The target was a flavodoxin-like domain-containing protein from Euryarchaeota. Its binding site was formed mostly by loops, with a few helix and strand residues, and offered a mix of polar, aromatic and charged groups. The binder was a 63-residue helical minibinder. Every structure and binding effect described here came from computation, not measurement.

Target sequence: MEIGIIVYSQTEHTYLVAEKLQEKLIGLGNRVKIENVVPEGEVHPGKKDITFETRPNIDEYDALIFGSPVHAFNLAPAMKTYLEQIPSLQDKKVACYVTKGLPFHRTGGNQAISQMKKLCQSKGGTVMGTGIIVWRGGREKEINELIEQFIMLFS

Starting binder: DEEEEDEEDMELVKIFFELVKKFNTFKQVKAAAKELGLDDDQREMFFDVFYIKMGMDYLLEQQ

Predicted structure:
């Protein structure tokens, strides 16, 4: 299967999850690429007119995994704008994940992943699953378990 | 143990929120995190706090 892992990442943690996913999915016999969404300049909550230095094309993939950090309890604006600009996810299998550093704001993670899922569905994508990853030291086992569950969605 | 982590996290969040008040770009926040010697988890928390502060600033400007 041709799988694209499309990430917006500022601190490398969202990207590190993508690398773990890629490694496991390749081991299962898939062709997997990681592509970065790179906005022009800095993007903060409320920024309008977001443009991209790198805006990955997704047409060649059978399945897509979208990854983003949570910003201010929402899907990061760069990823939101990127997803809004996708013409169609028709006939694509989709999975979504968000990463966050603040463990006690579970609602922010739930809100961000819900926004991401709804955007993918609005574009015709079949969302097979979602995940929220709280990045903390000592949580490696929990992160690995989530990744294992996630890759099973494409087996 | 989870209650101790939550209390420590809350204290760090309060400190980080005060520190980020003077910053308006992520570049400034990255530099501050490096100067402070924040570890990987602290840095992730510091950046999250910055984006919360920026979101609050945006909402206040809409009023």
């Amino acid at each position: 299967m041709e799988i694209g892992i499309i990430v917006y990442s500022q601190t490398e943690h969202t990207y590190l999850v993508a690398e773990k996913l890629q490694e496991k999915l390749i081991g299962l016999g898939n062709r997997v690429k990681i592509e970065n969404v790179v906005p022009e300049g800095e993007v903060h909550p409320g920024k309008k007119d977001i443009t991209f230095e790198t805006r990955p094309n997704i047409d060649e993939y059978d399945a897509l995994i979208f990854g983003s950090p949570v910003h201010a309890f929402n899907l990061a604006p760069a990823m939101k704008t990127y997803l809004e600009q996708i013409p169609s996810l028709q006939d694509k299998k989709v999975a979504c994940y968000v990463t966050k550093g603040l463990p006690f704001h579970r609602t922010g993670g739930n809100q961000a992943i819900s926004q991401m899922k709804k955007l993918c569905q609005s574009k015709g994508g079949t969302v097979m699953g979602t995940g929220i990853i709280v990045w903390r030291g000592g949580r490696e086992k929990e992160i690995n378990e989530l990744i294992e569950q996630f890759i099973m969605l494409f087996s | 143990d989870e209650e101790e982590e939550d209390e420590e996290d809350m204290e760090l969040v309060k400190i980080f929120f005060e520190l980020v008040k003077k910053f308006n770009t992520f570049k400034q926040v990255k530099a501050a995190a490096k100067e402070l010697g924040l570890d990987d988890d602290q840095r992730e928390m510091f950046f999250d706090v910055f984006y919360i502060k920026m979101g609050m600033d945006y909402l206040l400007e809409q009023q």

Substitutions were all in the binder. Each variant was built from, and compared with, the best design so far, called the parent sequence.

## Variant 1

The substitutions were F to W at position 26, D to Y at 41, D to S at 48 and I to V at 52. The variant ranked worse in the calculation and had no reliable binding mode. In the parent, F26 had rested on target Q10, D41 on target R136 and I52 on target F73. D48 had hydrogen-bonded to the backbone of target G101 and L102, which a shorter serine might not reach.

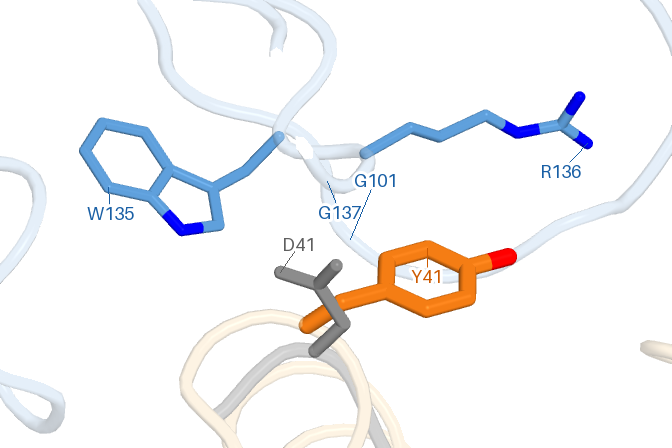
D to Y at position 41 near target W135, R136 and G137, with the old side chain gray, the new one orange and target residues blue. In every panel, a dashed line is a polar contact in that particular model; only those that persist from model to model count as bonds in the text.

## Variant 2

Changing K to R at position 27, F to M at 50, I to V at 52 and Y to F at 58 was predicted to destabilize the complex. K27 had bonded to target E42 through its backbone, while F50, I52 and Y58 had met target H44, F73 and G46, respectively. The model could not place this variant with confidence, and the old contacts did not explain why such mild changes mattered.

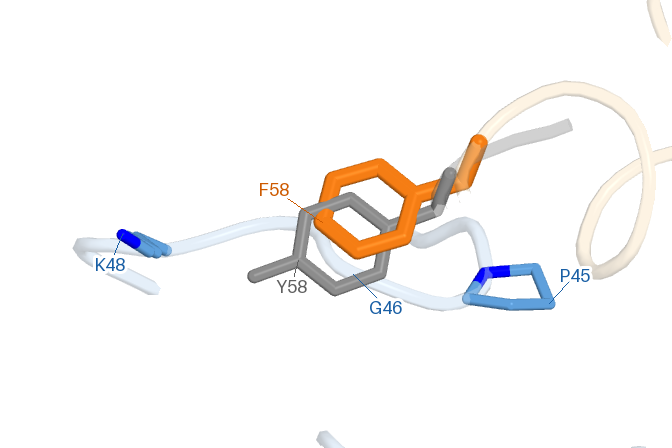
Y to F at position 58 near target P45, G46 and K48.

## Variant 3

This variant carried F to W at position 26, D to E at 40, E to N at 44 and V to L at 49. The calculation disfavored it, leaving its placement uncertain. D40 had hydrogen-bonded to target H13 and W135, and E44 to target T11 and H13. Altering both side-chain lengths may have disturbed this polar cluster, though the other substitutions could also have been responsible.

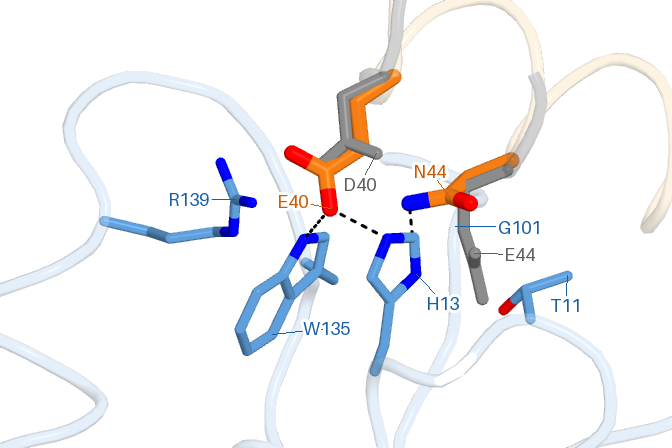
E to N at position 44 and D to E at 40 near target T11, H13 and W135.

## Variant 4

Helix 3 received D to S at position 41, M to L at 45, F to I at 47 and M to L at 54. The predicted effect was positive, and this became the parent sequence.

L45 settled against target L102, which methionine had only grazed, a plausible hydrophobic gain. S41 stayed against target R136 but lacked the aspartate's bond to target G137. I47 kept the contact with target T11, and L54 those with target H44 and P45. Binder R43 also gained a salt bridge to target E12.

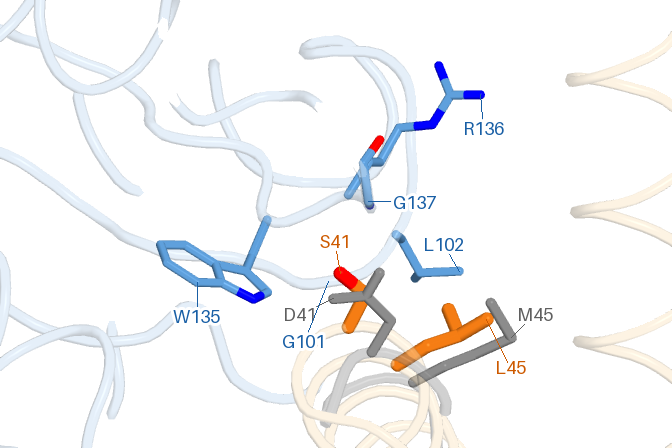
D to S at position 41 and M to L at 45 near target L102, R136 and G137.

## Variant 5

With E to Q at position 5, R to F at 43, Y to N at 51 and G to N at 55, the binder was far less likely to bind, by the model. No dependable complex emerged. The substitutions removed the charges that paired E5 with target R136 and R43 with target E12. Asparagine was also probably too small to replace Y51, which had lain against target Q10 and H71 and hydrogen-bonded to the former.

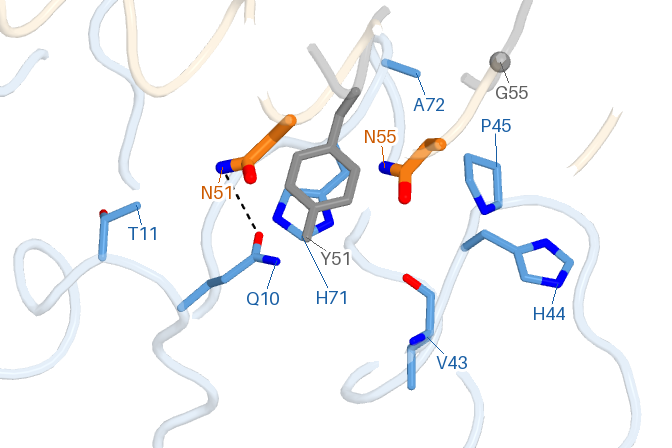
Y to N at position 51 and G to N at 55 near target Q10, P45, H71 and A72.

## Variant 6

Next came D to T at position 40, E to Q at 44, L to Q at 45 and L to R at 54. The variant ranked far worse in the calculation, with no trustworthy placement. Threonine removed a charge that had sat close to the like-charged target E12, but any benefit was hidden. Polar glutamine may have been a poor substitute for L45 against the nonpolar target L102.

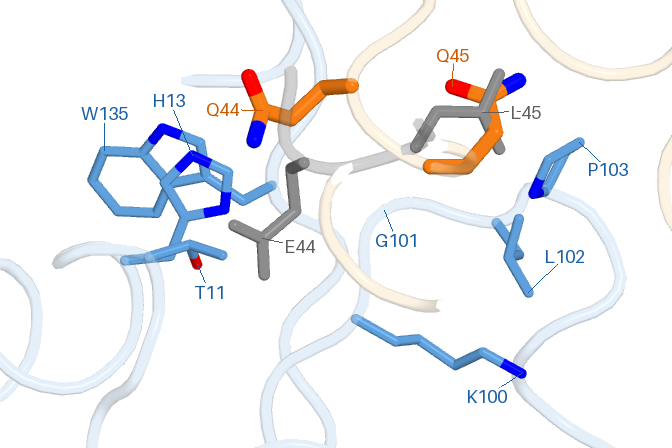
E to Q at position 44 and L to Q at 45 near target H13, L102 and W135.

## Variant 7

Substituting V to I at position 13, F to W at 26, D to T at 40 and E to M at 44 was predicted to destabilize the complex greatly. The binding mode was unresolved. V13 had only brushed target L102, whereas E44 had fitted among target T11, H13, G101 and W135. Tryptophan at 26 again accompanied a loss, perhaps through bulk beside target Q10, but it was never tested alone.

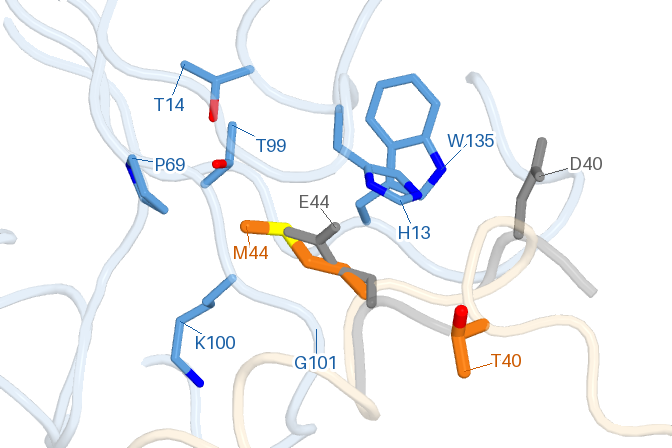
E to M at position 44 and D to T at 40 near target H13, G101 and W135.

## Variant 8

The substitutions were D to N at position 6, N to Q at 24, E to P at 44 and L to K at 54. The predicted effect was neutral, so the parent was retained.

P44 lost the hydrogen bonds to target T11 and H13 but still touched target H13 and W135, while binder D40 gained a backbone bond to target G137. The glutamate's bonds therefore seemed dispensable in this setting. K54 preserved contact with target H44 and P45, presumably through its hydrocarbon stem, and positions 6 and 24 kept their partners.

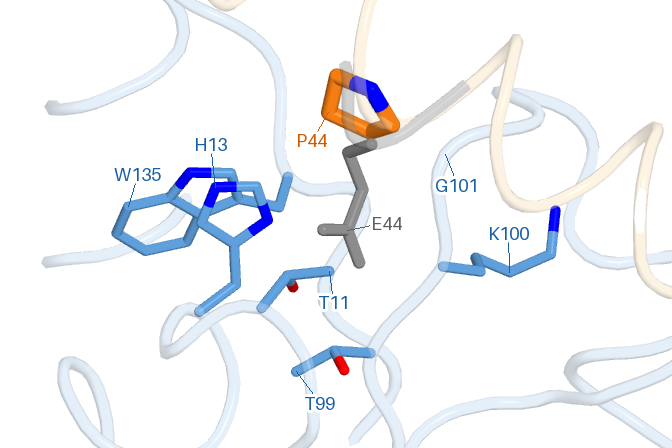
E to P at position 44 near target T11, H13 and W135.

## Variant 9

The combination of E to R at position 5, D to G at 9, L to I at 45 and Y to N at 58 was strongly disfavored by the calculation. Its position on the target was uncertain. E5 and D9 had both paired with target R136, which an arginine could repel, and glycine tends to loosen helices. L45's fit against target L102 and Y58's against target P45 and G46 may also have suffered.

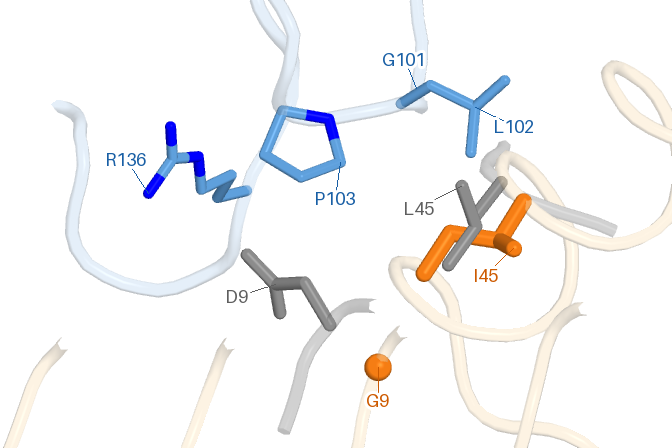
L to I at position 45 and D to G at 9 near target L102, P103 and R136.

## Variant 10

This variant introduced D to A at position 9, E to K at 11, G to Y at 55 and M to L at 56. It ranked far better in the calculation and became the parent sequence.

Y55 lay against target P45 and A72, which glycine had scarcely reached, so added nonpolar contact was a likely contributor. Helix-friendly A9 stayed against target P103. Positions 9 and 5 lost their salt bridges to target R136, but binder E2 formed one, and E5 bonded to the backbone of target G137. Positions 11 and 56 had no lasting target contact.

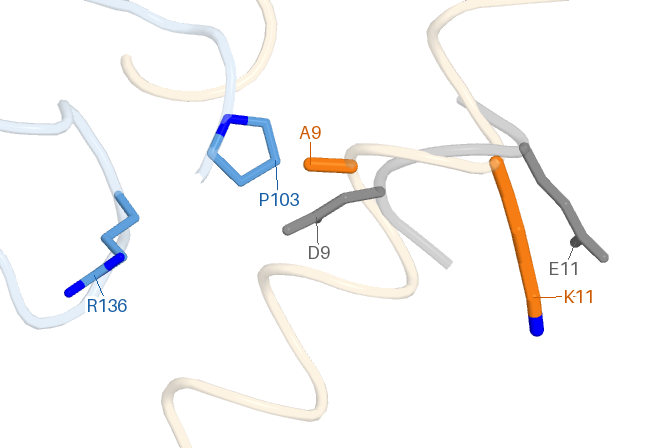
D to A at position 9 and E to K at 11, with target P103 and R136.

## Variant 11

Changing E to A at position 7, E to R at 8, V to A at 29 and K to Q at 30 was predicted to stabilize the complex, and the variant was carried forward. Only Q30 reached the target, brushing its Q10, so contacts did little to explain the gain. Reduced charge repulsion within the acidic first helix was one possibility.

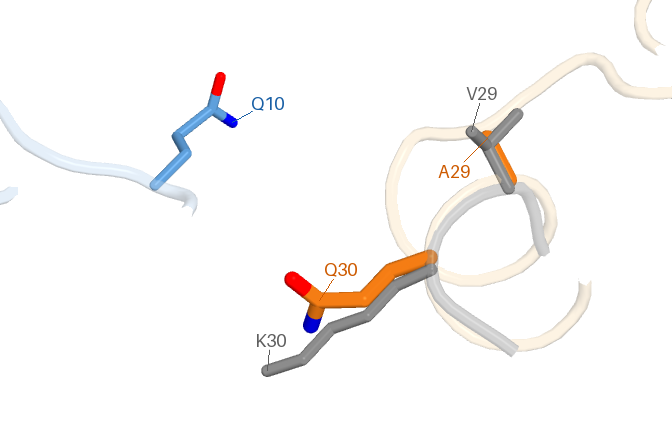
K to Q at position 30 and V to A at 29, with target Q10.

## Variant 12

The substitutions were E to W at position 2, E to D at 5, D to K at 6 and S to G at 41. The predicted effect was strongly negative. E2 and D6 had both formed salt bridges to target R136 in the parent, and these vanished, although D5 made one. S41 had by then been hydrogen-bonding to target R139 and the backbone of target W135 and G137. Glycine lacked those bonds, so several losses probably combined around this loop.

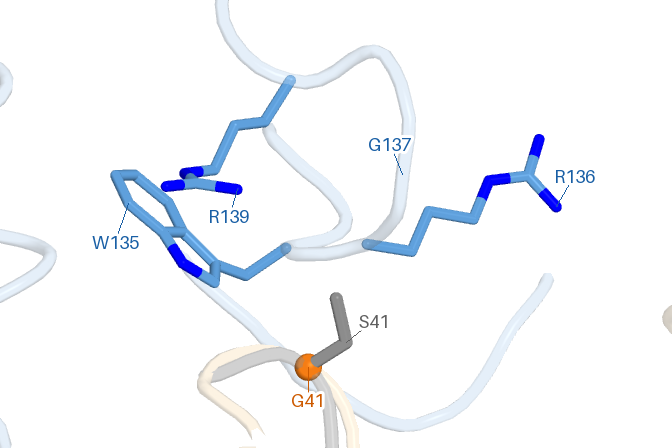
S to G at position 41 near target W135, R136, G137 and R139.

## Variant 13

With D to F at position 6, L to Y at 45, I to V at 52 and L to W at 54, binding was much less likely, by the model. Y45 additionally reached target P103, W54 reached target V43, and V52 still met target F73. However, binder E2, E5 and position 6 all lost contact with target R136, and E2 paired with target R106 instead. The extra aromatic surface apparently did not compensate for this shift in helix 1.

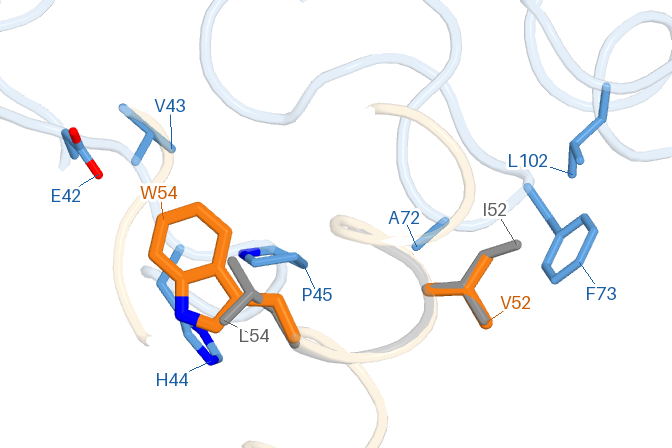
L to W at position 54 and I to V at 52 near target V43, H44, P45 and F73.

## Variant 14

Helix 3 took D to Q at position 40, S to E at 41, E to W at 44 and D to E at 48. The calculation strongly disfavored the result. Yet W44 spread to target P69 and T99, Q40 hydrogen-bonded to target E12, W135 and R139, E41 paired with target R139, and E48 kept its bonds to the target backbone. The larger side chains may have crowded the interface, since binder E5, M10 and R43 lost contacts with target R136, F104 and T11, respectively.

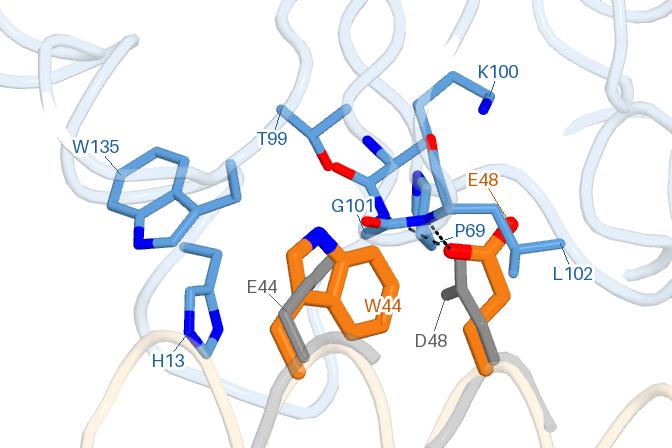
E to W at position 44 and D to E at 48 near target H13, K100, G101 and W135.

## Variant 15

Substituting F to D at position 26, S to F at 41, E to V at 44 and Y to V at 51 was predicted to destabilize the complex severely. No convincing arrangement was found. The rings of F26 and Y51 had both contacted target Q10. Losing them, along with the hydroxyl that tied S41 to the target, probably removed too much support.

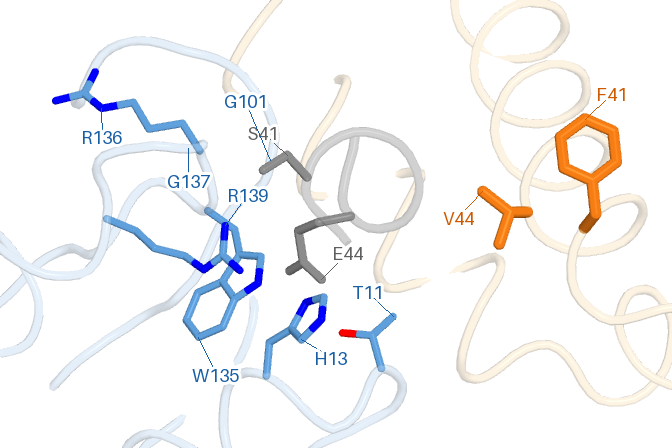
S to F at position 41 and E to V at 44, laid onto the earlier design's pose near target H13, W135 and R136.

## Variant 16

This variant combined E to Y at position 5, A to S at 9, F to Y at 26 and K to F at 27. It ranked worse in the calculation. Y26 added a hydrogen bond to the backbone of target Q10, F27 kept the backbone bond to target E42, and S9 stayed against target P103. Y5 lost the bond to target G137 and removed an acid near target R136, which may have outweighed the gain.

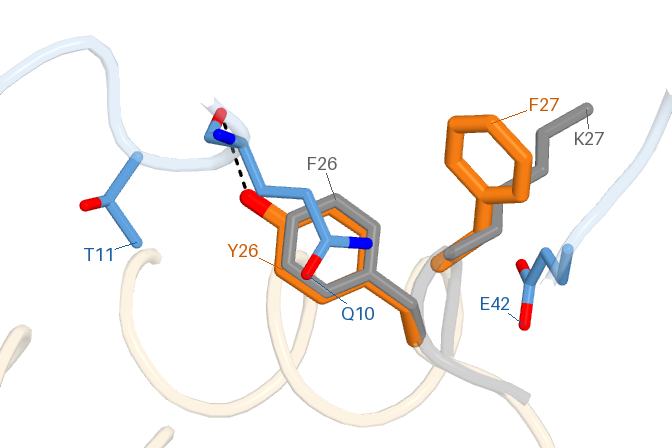
F to Y at position 26 and K to F at 27 near target Q10, T11 and E42.

## What the target wanted

The best design was variant 11, which also carried the substitutions of variants 4 and 10. It ranked far better than the start, with a confidently predicted interface.

Final binder: DEEEEDARAMKLVKIFFELVKKFNTFKQAQAAAKELGLDDSQRELFIDVFYIKLYLDYLLEQQ

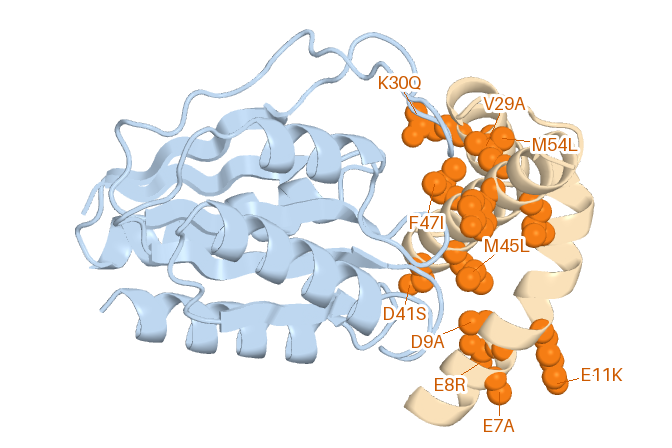
The whole final complex, with the target pale blue, the binder pale orange and side chains that differ from the start as orange spheres.

Because substitutions always came in groups, preferences at single positions remained inferences. The predictions favored acidic binder residues at 2, 5 and 6 near target R136, and a small hydrogen-bonding serine at 41 beside target W135, G137 and R139. Binder D40 and R43 complemented the charges of target R139 and E12, and D48 bonded to the backbone of target G101 and L102. Position 44 accommodated glutamate or, in one combination, proline against target H13 and W135.

Nonpolar contact came from binder A9 and M10 at target P103 and F104, L45 at target L102, I47 at target T11 and I52 at target F73. The favored designs kept aromatic rings at 26 and 51 by target Q10, with L54, Y55 and Y58 around target P45.

The predictions argued against stripping the acids from helix 1, shrinking Y51 and crowding positions 40 to 48 with larger side chains. Additional contacts appeared useful only when the rest of the interface stayed seated.